User: The target is Immunity protein 22 from Pseudomonas, or possibly one domain of it: MGLIKSVSIWVANTNWEESTLREVMNPAYSEDGDFLGSEFTNAFSLGFVDDDSIEADKVKLTKSLSEAIDGFSYDVDIFADIKQKNISSPIHEIDTLALVYDYKFSGAPLTNSIRHKQFFFLGNFEYRE

The starting binder is a nanobody: EVQLVESGGGLVQTGDSLRLSCAASGSLSSVRNMAWFRQAPGKQRELVARVARSGRTEYADFAKVRFTISRDTAKQTVYLQMSSLRPEDTAVYYCAVRNLFGTYWGQGTQVTVSS

Predicted structure:
């Protein structure tokens, strides 16, 4: 039996190239090594997040949460919890996901704009490590 | 298009170790993750281990202690180090690559663990 943990998930329809998403997710550090954040972490005031706790990728444009989440770490657990909680997408079509594992976002703000594209917080979901 | 070539399978005894390799080639610029799955006779294909772009790993419960996934990004190769092998680990092991367009699979390599 593994440990139950939380993952926070955001969805977007950005129509970005992969390289744009990489820039948005890339954290900056000061000369002294202090975490300055990424455009994404700063947009949602996440504070420090370990690089290995984030999965963010472009997906094939889809209306389906299950198709969008398929292939991300713990996707089976996550989708089961999405169904249990009866969560639906806040947007019609998704081509971008960001997931922060071992994290529980406050839910504020629910949306924010990054390079003129809206990111929407989908929710916090449980997975078993 | 992604091509995958698995190697390293074979017949071993209970308690042995084995390292599987999977060389990936083709359109790798948007690879999300690389993984090992296995399928035993009469069973569904199941995840063994996965390594995400970030380096984050995921293991099935049966693999957490005994198996290690690793990745050589320069060679675009993923490995599965298996130790303390048991007859229950007997299966065809498949390499998988997930990208924007879907999941690509190798042809599989047989691992057989005798008593």
């Amino acid at each position: 039996m593994g440990l139950i943990k939380s993952v926070s998930i955001w969805v977007a329809n950005t129509n970005w190239e992969e390289s744009t998403l990489r820039e948005v997710m890339n954290p900056a550090y000061s000369e002294d090594g202090d975490f300055l954040g990424s455009e994404f972490t700063n947009a949602f005031s996440l504070g420090f997040v370990d690089d290995d706790s984030i999965e963010a990728d472009k997906v094939k444009l889809t209306k389906s949460l299950s198709e969008a989440i398929d292939g991300f770490s713990y996707d089976v657990d996550i989708f089961a919890d999405i169904k249990q909680k009866n969560i639906s997408s806040p947007i019609h079509e998704i081509d971008t996901l960001a997931l922060v594992y071992d994290y529980k976002f406050s839910g504020a703000p629910l949306t924010n704009s990054i390079r003129h594209k809206q990111f929407f917080f989908l929710g916090n979901f449980e997975y078993r490590e | 298009e992604v091509q995958l070539v698995e190697s390293g399978g074979g017949l071993v005894q209970t308690g042995d170790s084995l390292r599987l390799s999977c060389a990936a080639s083709g359109s790798l610029s948007s690879v999300r993750n690389m993984a090992w799955f296995r399928q035993a006779p009469g069973k569904q294909r199941e995840l063994v281990a996965r390594v995400a772009r970030s380096g984050r790993t995921e293991y099935a419960d049966f693999a957490k202690v005994r198996f290690t996934i690793s990745r050589d990004t320069a060679k675009q190769t993923v490995y599965l180090q298996m130790s303390s092998l048991r007859p229950e680990d007997t299966a065809v092991y498949y390499c998988a690559v997930r990208n924007l367009f879907g999941t690509y699979w190798g042809q599989g390599t047989q691992v057989t663990v005798s008593s």

Where does it sit?

Model: On an acidic surface that includes target Glu18, Asp51 to Lys60, Asp70 to Asp75 and Glu129. Numbering is sequential along each chain, without an antibody scheme. All structures and binding effects here are computed, and none is measured.

User: Should N33S be considered a gain-of-binding mutant?

Model: No, it is predicted to lose binding. Binder Asn33, in CDR1, hydrogen-bonds to the backbone of target Gly71, which the shorter serine only grazes here.

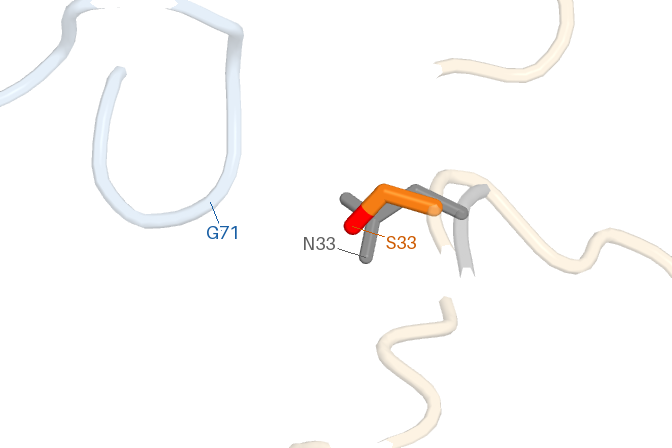
N33S beside target Gly71, with the old side chain gray, the new one orange and the target blue. Only one of the repeated predictions is pictured each time, with dashes for its possible hydrogen bonds; a bond that most other predictions lack is treated as absent in the text.

User: Would R56Y compromise the hold on the target?

Model: Yes, severely, by prediction. In CDR2, Arg56 lies against target Tyr101, hydrogen-bonds to Tyr127 and forms a salt bridge with Glu129. Tyrosine lacks the charge for that bridge, and the mutant cannot be placed reliably.

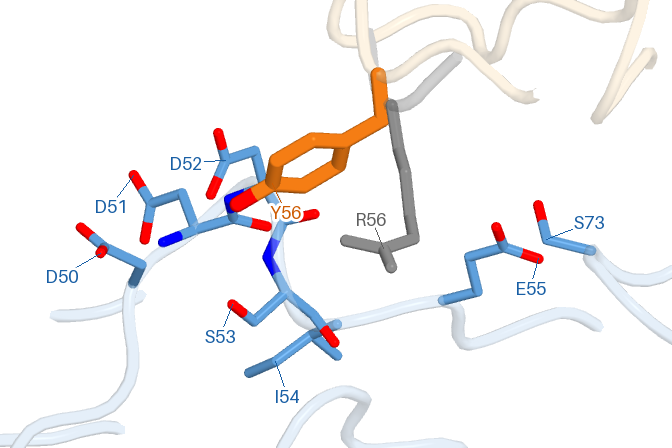
R56Y laid onto the earlier pose, near target Asp50 to Glu55 and Ser73.

User: What is the net effect of R50F+S54F?

Model: A large predicted loss, with no dependable pose. Both sit in CDR2: Arg50 hydrogen-bonds to the target's Phe72 backbone and pairs with Asp75, while Ser54 brushes target Asp51, Asp52, Ile54 and Glu55. Oily rings may suit these acidic surroundings poorly, but either replacement could be responsible.

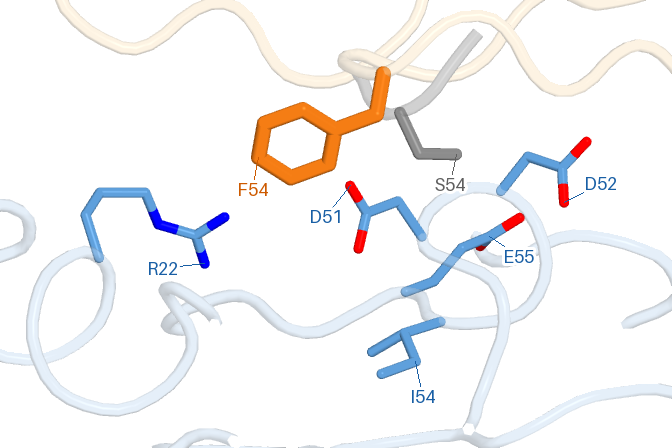
S54F laid onto the earlier pose, near target Asp51, Asp52 and Glu55.

User: What happens to affinity with L100M?

Model: Predicted affinity rises, making this the running best. In CDR3, leucine and methionine both rest against target Lys58 and Val59. The flexible methionine may fit better, though the contacts don't explain the gain.

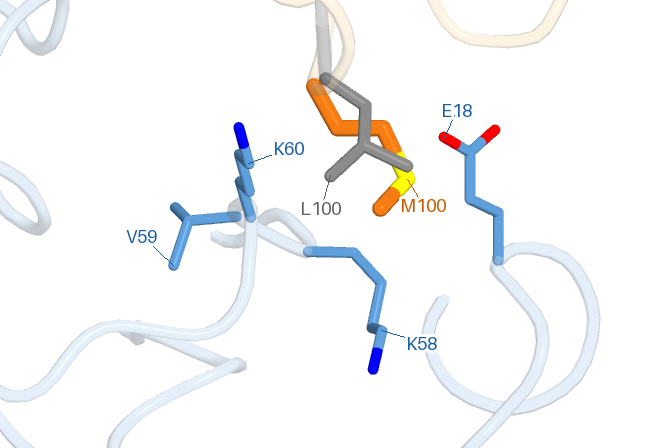
L100M with target Lys58, Val59 and Lys60.

User: What's the binding outcome of S30V+R32K?

Model: A predicted reduction. In CDR1, Val30 presses on target Glu18, which serine hardly reached. Arg32 lay against target Asp57 and Phe72, salt-bridged Asp57 and hydrogen-bonded to the Lys58 and Asp70 backbones; lysine keeps only the packing on Asp57. Binder Glu58 also leaves target Ser73. Those losses may outweigh the new contact, but neither replacement is tested alone.

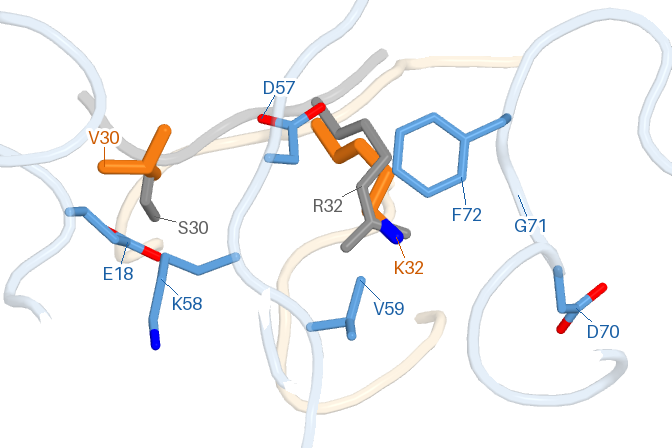
S30V+R32K with target Glu18, Asp57 and Phe72.

User: Is binding diminished in R32L+R56S?

Model: Yes, greatly, in the prediction, and no trustworthy pose emerges. The binder gives up the arginines that pair with target Asp57 and Glu129, and their separate effects can't be told apart.

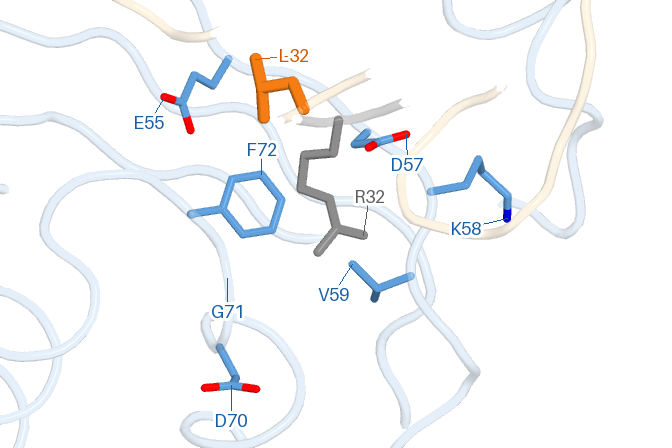
R32L near target Asp57, Lys58 and Phe72.

User: Does N33L+R53S gain binding?

Model: No, it is predicted to lose heavily. Leu33 touches target Gly71, but its side chain cannot hydrogen-bond. In CDR2, Ser53 has no stable contact, whereas arginine paired with target Asp57. Binder Arg56 gains contact with target Ser73 as binder Glu58 loses it, and binder Arg32 and Arg50 lose hydrogen bonds to the target's Lys58 and Phe72 backbones, suggesting wider loosening.

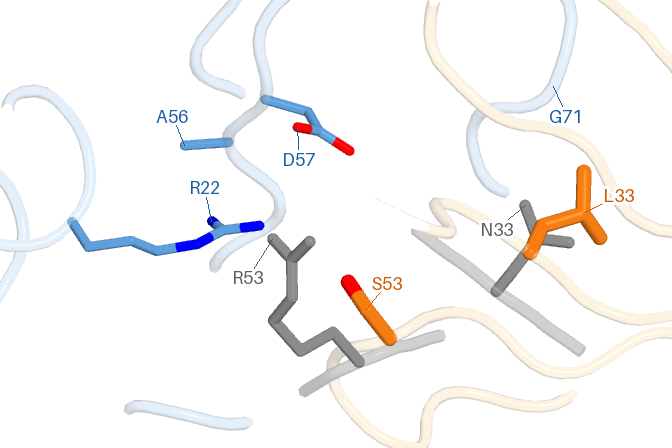
N33L+R53S with target Arg22, Asp57 and Gly71.

User: Would R32I+N33S weaken the hold?

Model: Unlikely; the modelled hold tightens, and this becomes the running best. Ile32 gives up arginine's polar bonds but still lies against target Asp57 and Phe72, and Ser33 takes over the hydrogen bond to Gly71. Binder Arg50 now meets target Gly71, Arg98 bonds to the target's Glu67 backbone, and Met100 forms a backbone-to-backbone bond with target Lys60. Since N33S alone fared worse earlier, its effect may depend on its neighbour, though isoleucine is never tested alone.

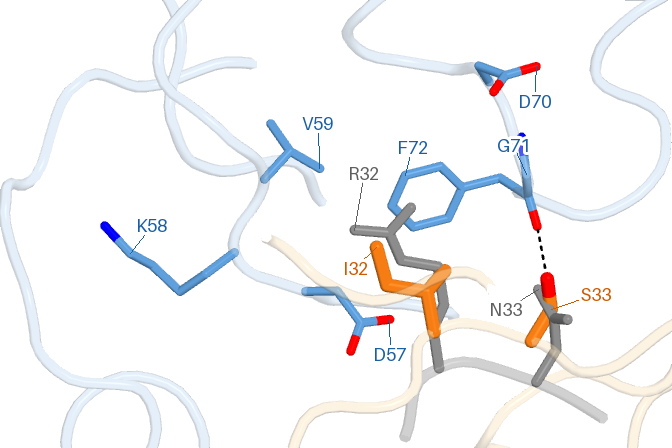
R32I+N33S with target Asp57, Gly71 and Phe72.

User: What is the net effect of altering the running best with E58F+R98N?

Model: A large computed loss, leaving the pose uncertain. Binder Glu58, in CDR2, lies against target Ser73 and Tyr74 and hydrogen-bonds to the Tyr74 backbone. Arg98, in CDR3, touches target Gly71 and bonds to the Glu67 and Asp70 backbones. Phenylalanine cannot make such a bond, and asparagine may be too short.

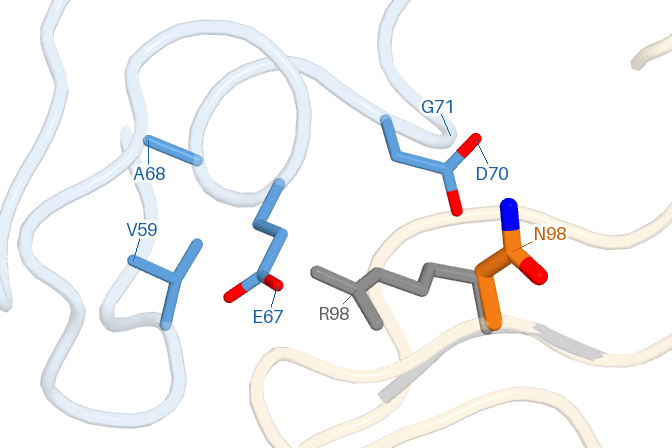
R98N laid onto the earlier pose, near target Glu67, Asp70 and Gly71.

User: What happens to affinity with E58F alone?

Model: Predicted affinity falls steeply, again without a reliable pose, so this replacement suffices for a large loss. Although it removes a negative charge near target Asp75, the lost bond to Tyr74 or the ring's bulk probably matters more.

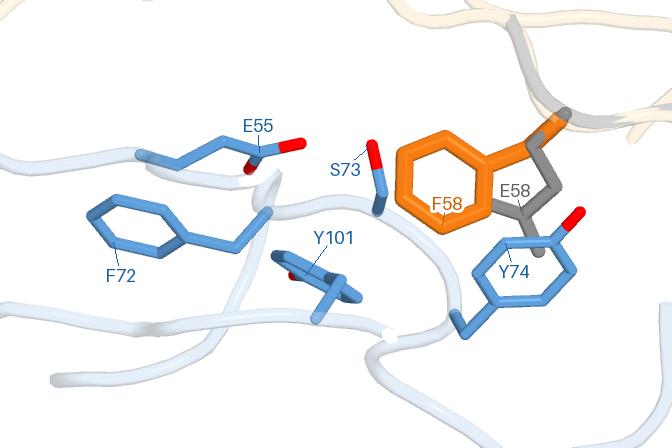
E58F laid onto the earlier pose, near target Ser73 and Tyr74.

User: What's the outcome of R53Y?

Model: A large reduction in predicted binding. Arg53 bridges to target Glu18 and Asp57, despite lying against the like-charged Arg22. Tyrosine keeps only the Arg22 contact. Binder Ser30 gains hydrogen bonds to target Glu18, while Arg56 loses its bond to the target's Asp52 backbone. The salt bridges appear worth the nearby repulsion.

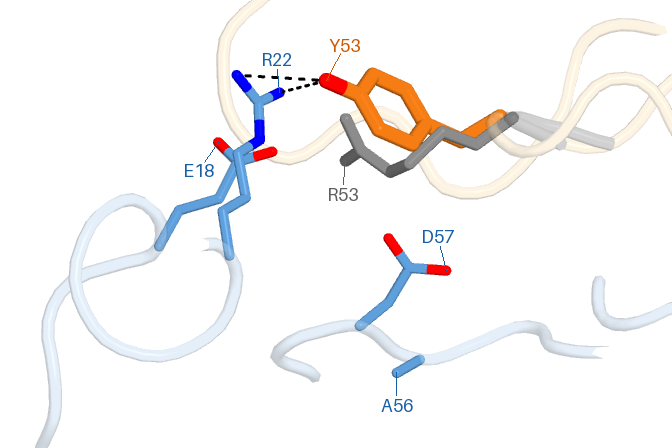
R53Y with target Glu18, Arg22 and Asp57.

User: Is binding diminished by S54D?

Model: Yes, sharply, according to the prediction, and the mutant finds no convincing pose. Serine only skims target Asp51, Asp52 and Glu55, and aspartate would likely be repelled by them.

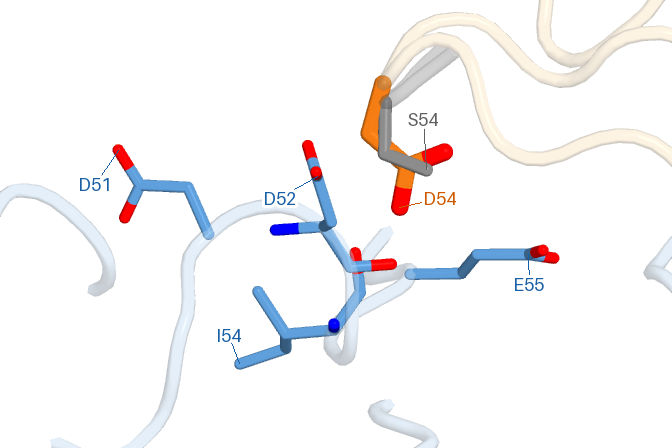
S54D laid onto the earlier pose, near target Asp51, Asp52 and Glu55.

User: Should R50H+M100Q count as a gain?

Model: No, it loses much of its predicted binding and cannot be placed with confidence. Histidine, shorter and mostly neutral, probably cannot reproduce Arg50's bonds to target Phe72 and Asp75. Glutamine puts a polar group where methionine rests on target Lys58 and Val59. Either could contribute.

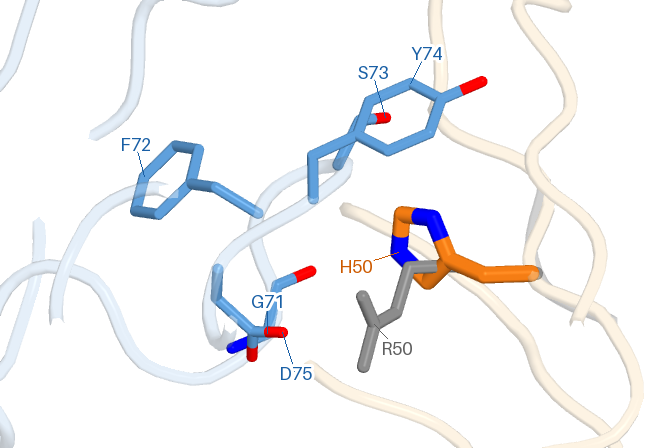
R50H laid onto the earlier pose, near target Phe72 and Asp75.

User: Would R56H compromise the hold?

Model: Yes, the predicted hold is far weaker and the pose unresolved. Arg56 here bonds to the target's Asp52 backbone, touches Tyr101 and pairs with Glu129. Like tyrosine, histidine seems unable to supply arginine's combination of reach and charge.

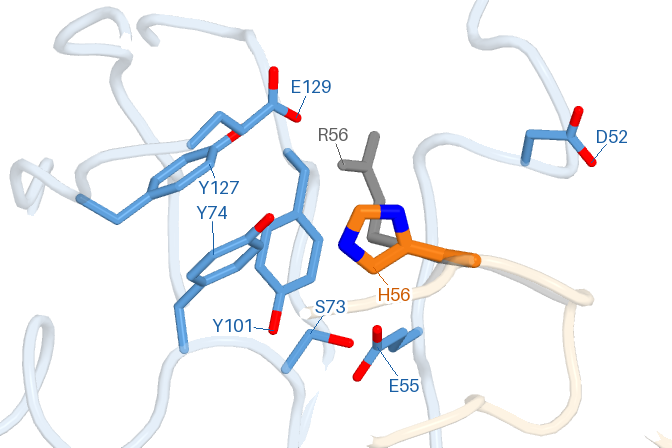
R56H laid onto the earlier pose, near target Asp52, Tyr101 and Glu129.

User: What is the net effect of S54R?

Model: A gain in predicted binding, giving a new running best. Where serine made only glancing contact, arginine forms a salt bridge with target Asp51. Target Ser73 trades binder Glu58 for Arg56, and binder Arg98 loses its bond to target Glu67. Together with the aspartate result, this suggests the patch favors positive charge.

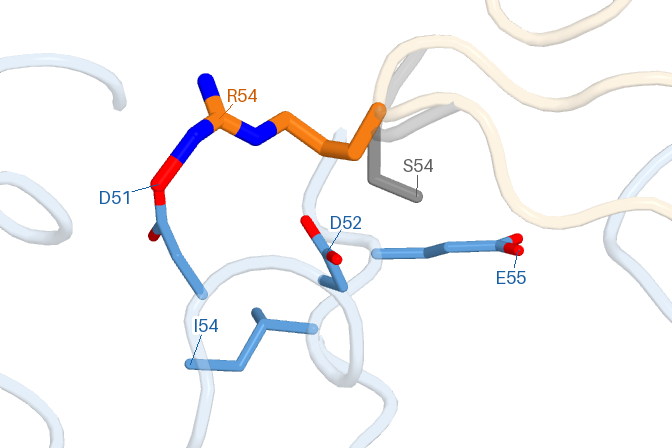
S54R with target Asp51, Asp52 and Glu55.

User: What happens to affinity with I32E?

Model: Computed affinity drops steeply, with no credible pose. Isoleucine rests on target Asp57 and Phe72; glutamate would put a negative charge beside that acid and ring, probably suiting neither.

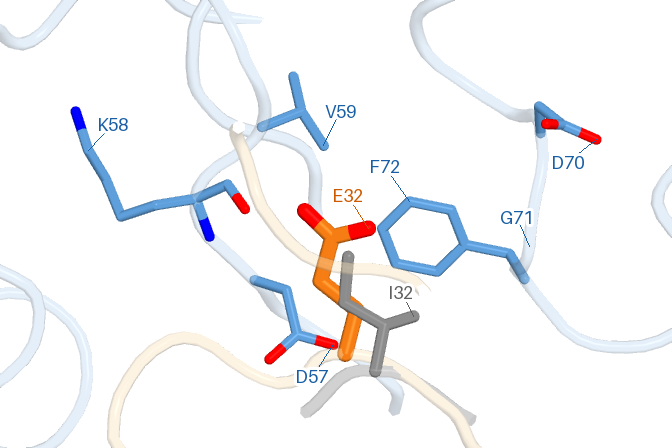
I32E near target Asp57, Asp70 and Phe72.

User: Which design is best overall?

Model: The one carrying R32I+N33S+S54R+L100M, predicted to bind far better than the start, with a confidently modelled interface: EVQLVESGGGLVQTGDSLRLSCAASGSLSSVISMAWFRQAPGKQRELVARVARRGRTEYADFAKVRFTISRDTAKQTVYLQMSSLRPEDTAVYYCAVRNMFGTYWGQGTQVTVSS

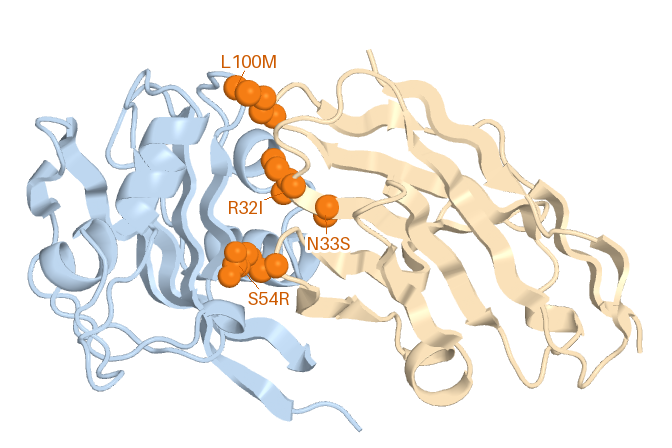
The final complex, target pale blue and binder pale orange, with changed side chains as orange spheres.

User: What does this target want from a binder?

Model: The predictions favor long, positive CDR2 side chains facing target acids: Arg53 toward Glu18 and Asp57, Arg54 toward Asp51, and Arg56 toward Glu129. Arg50, toward target Asp75, and Arg98, on the target's Asp70 backbone, also look useful, though both are replaced only in double mutants.

Elsewhere they favor fit and backbone hydrogen bonds: binder Ile32 against target Phe72, paired with Ser33 bonding to target Gly71; binder Glu58 bonding to target Tyr74; and binder Met100 against target Lys58 and Val59. They disfavor acids at binder positions 32 and 54, and rings in place of binder Arg53, Arg56 or Glu58.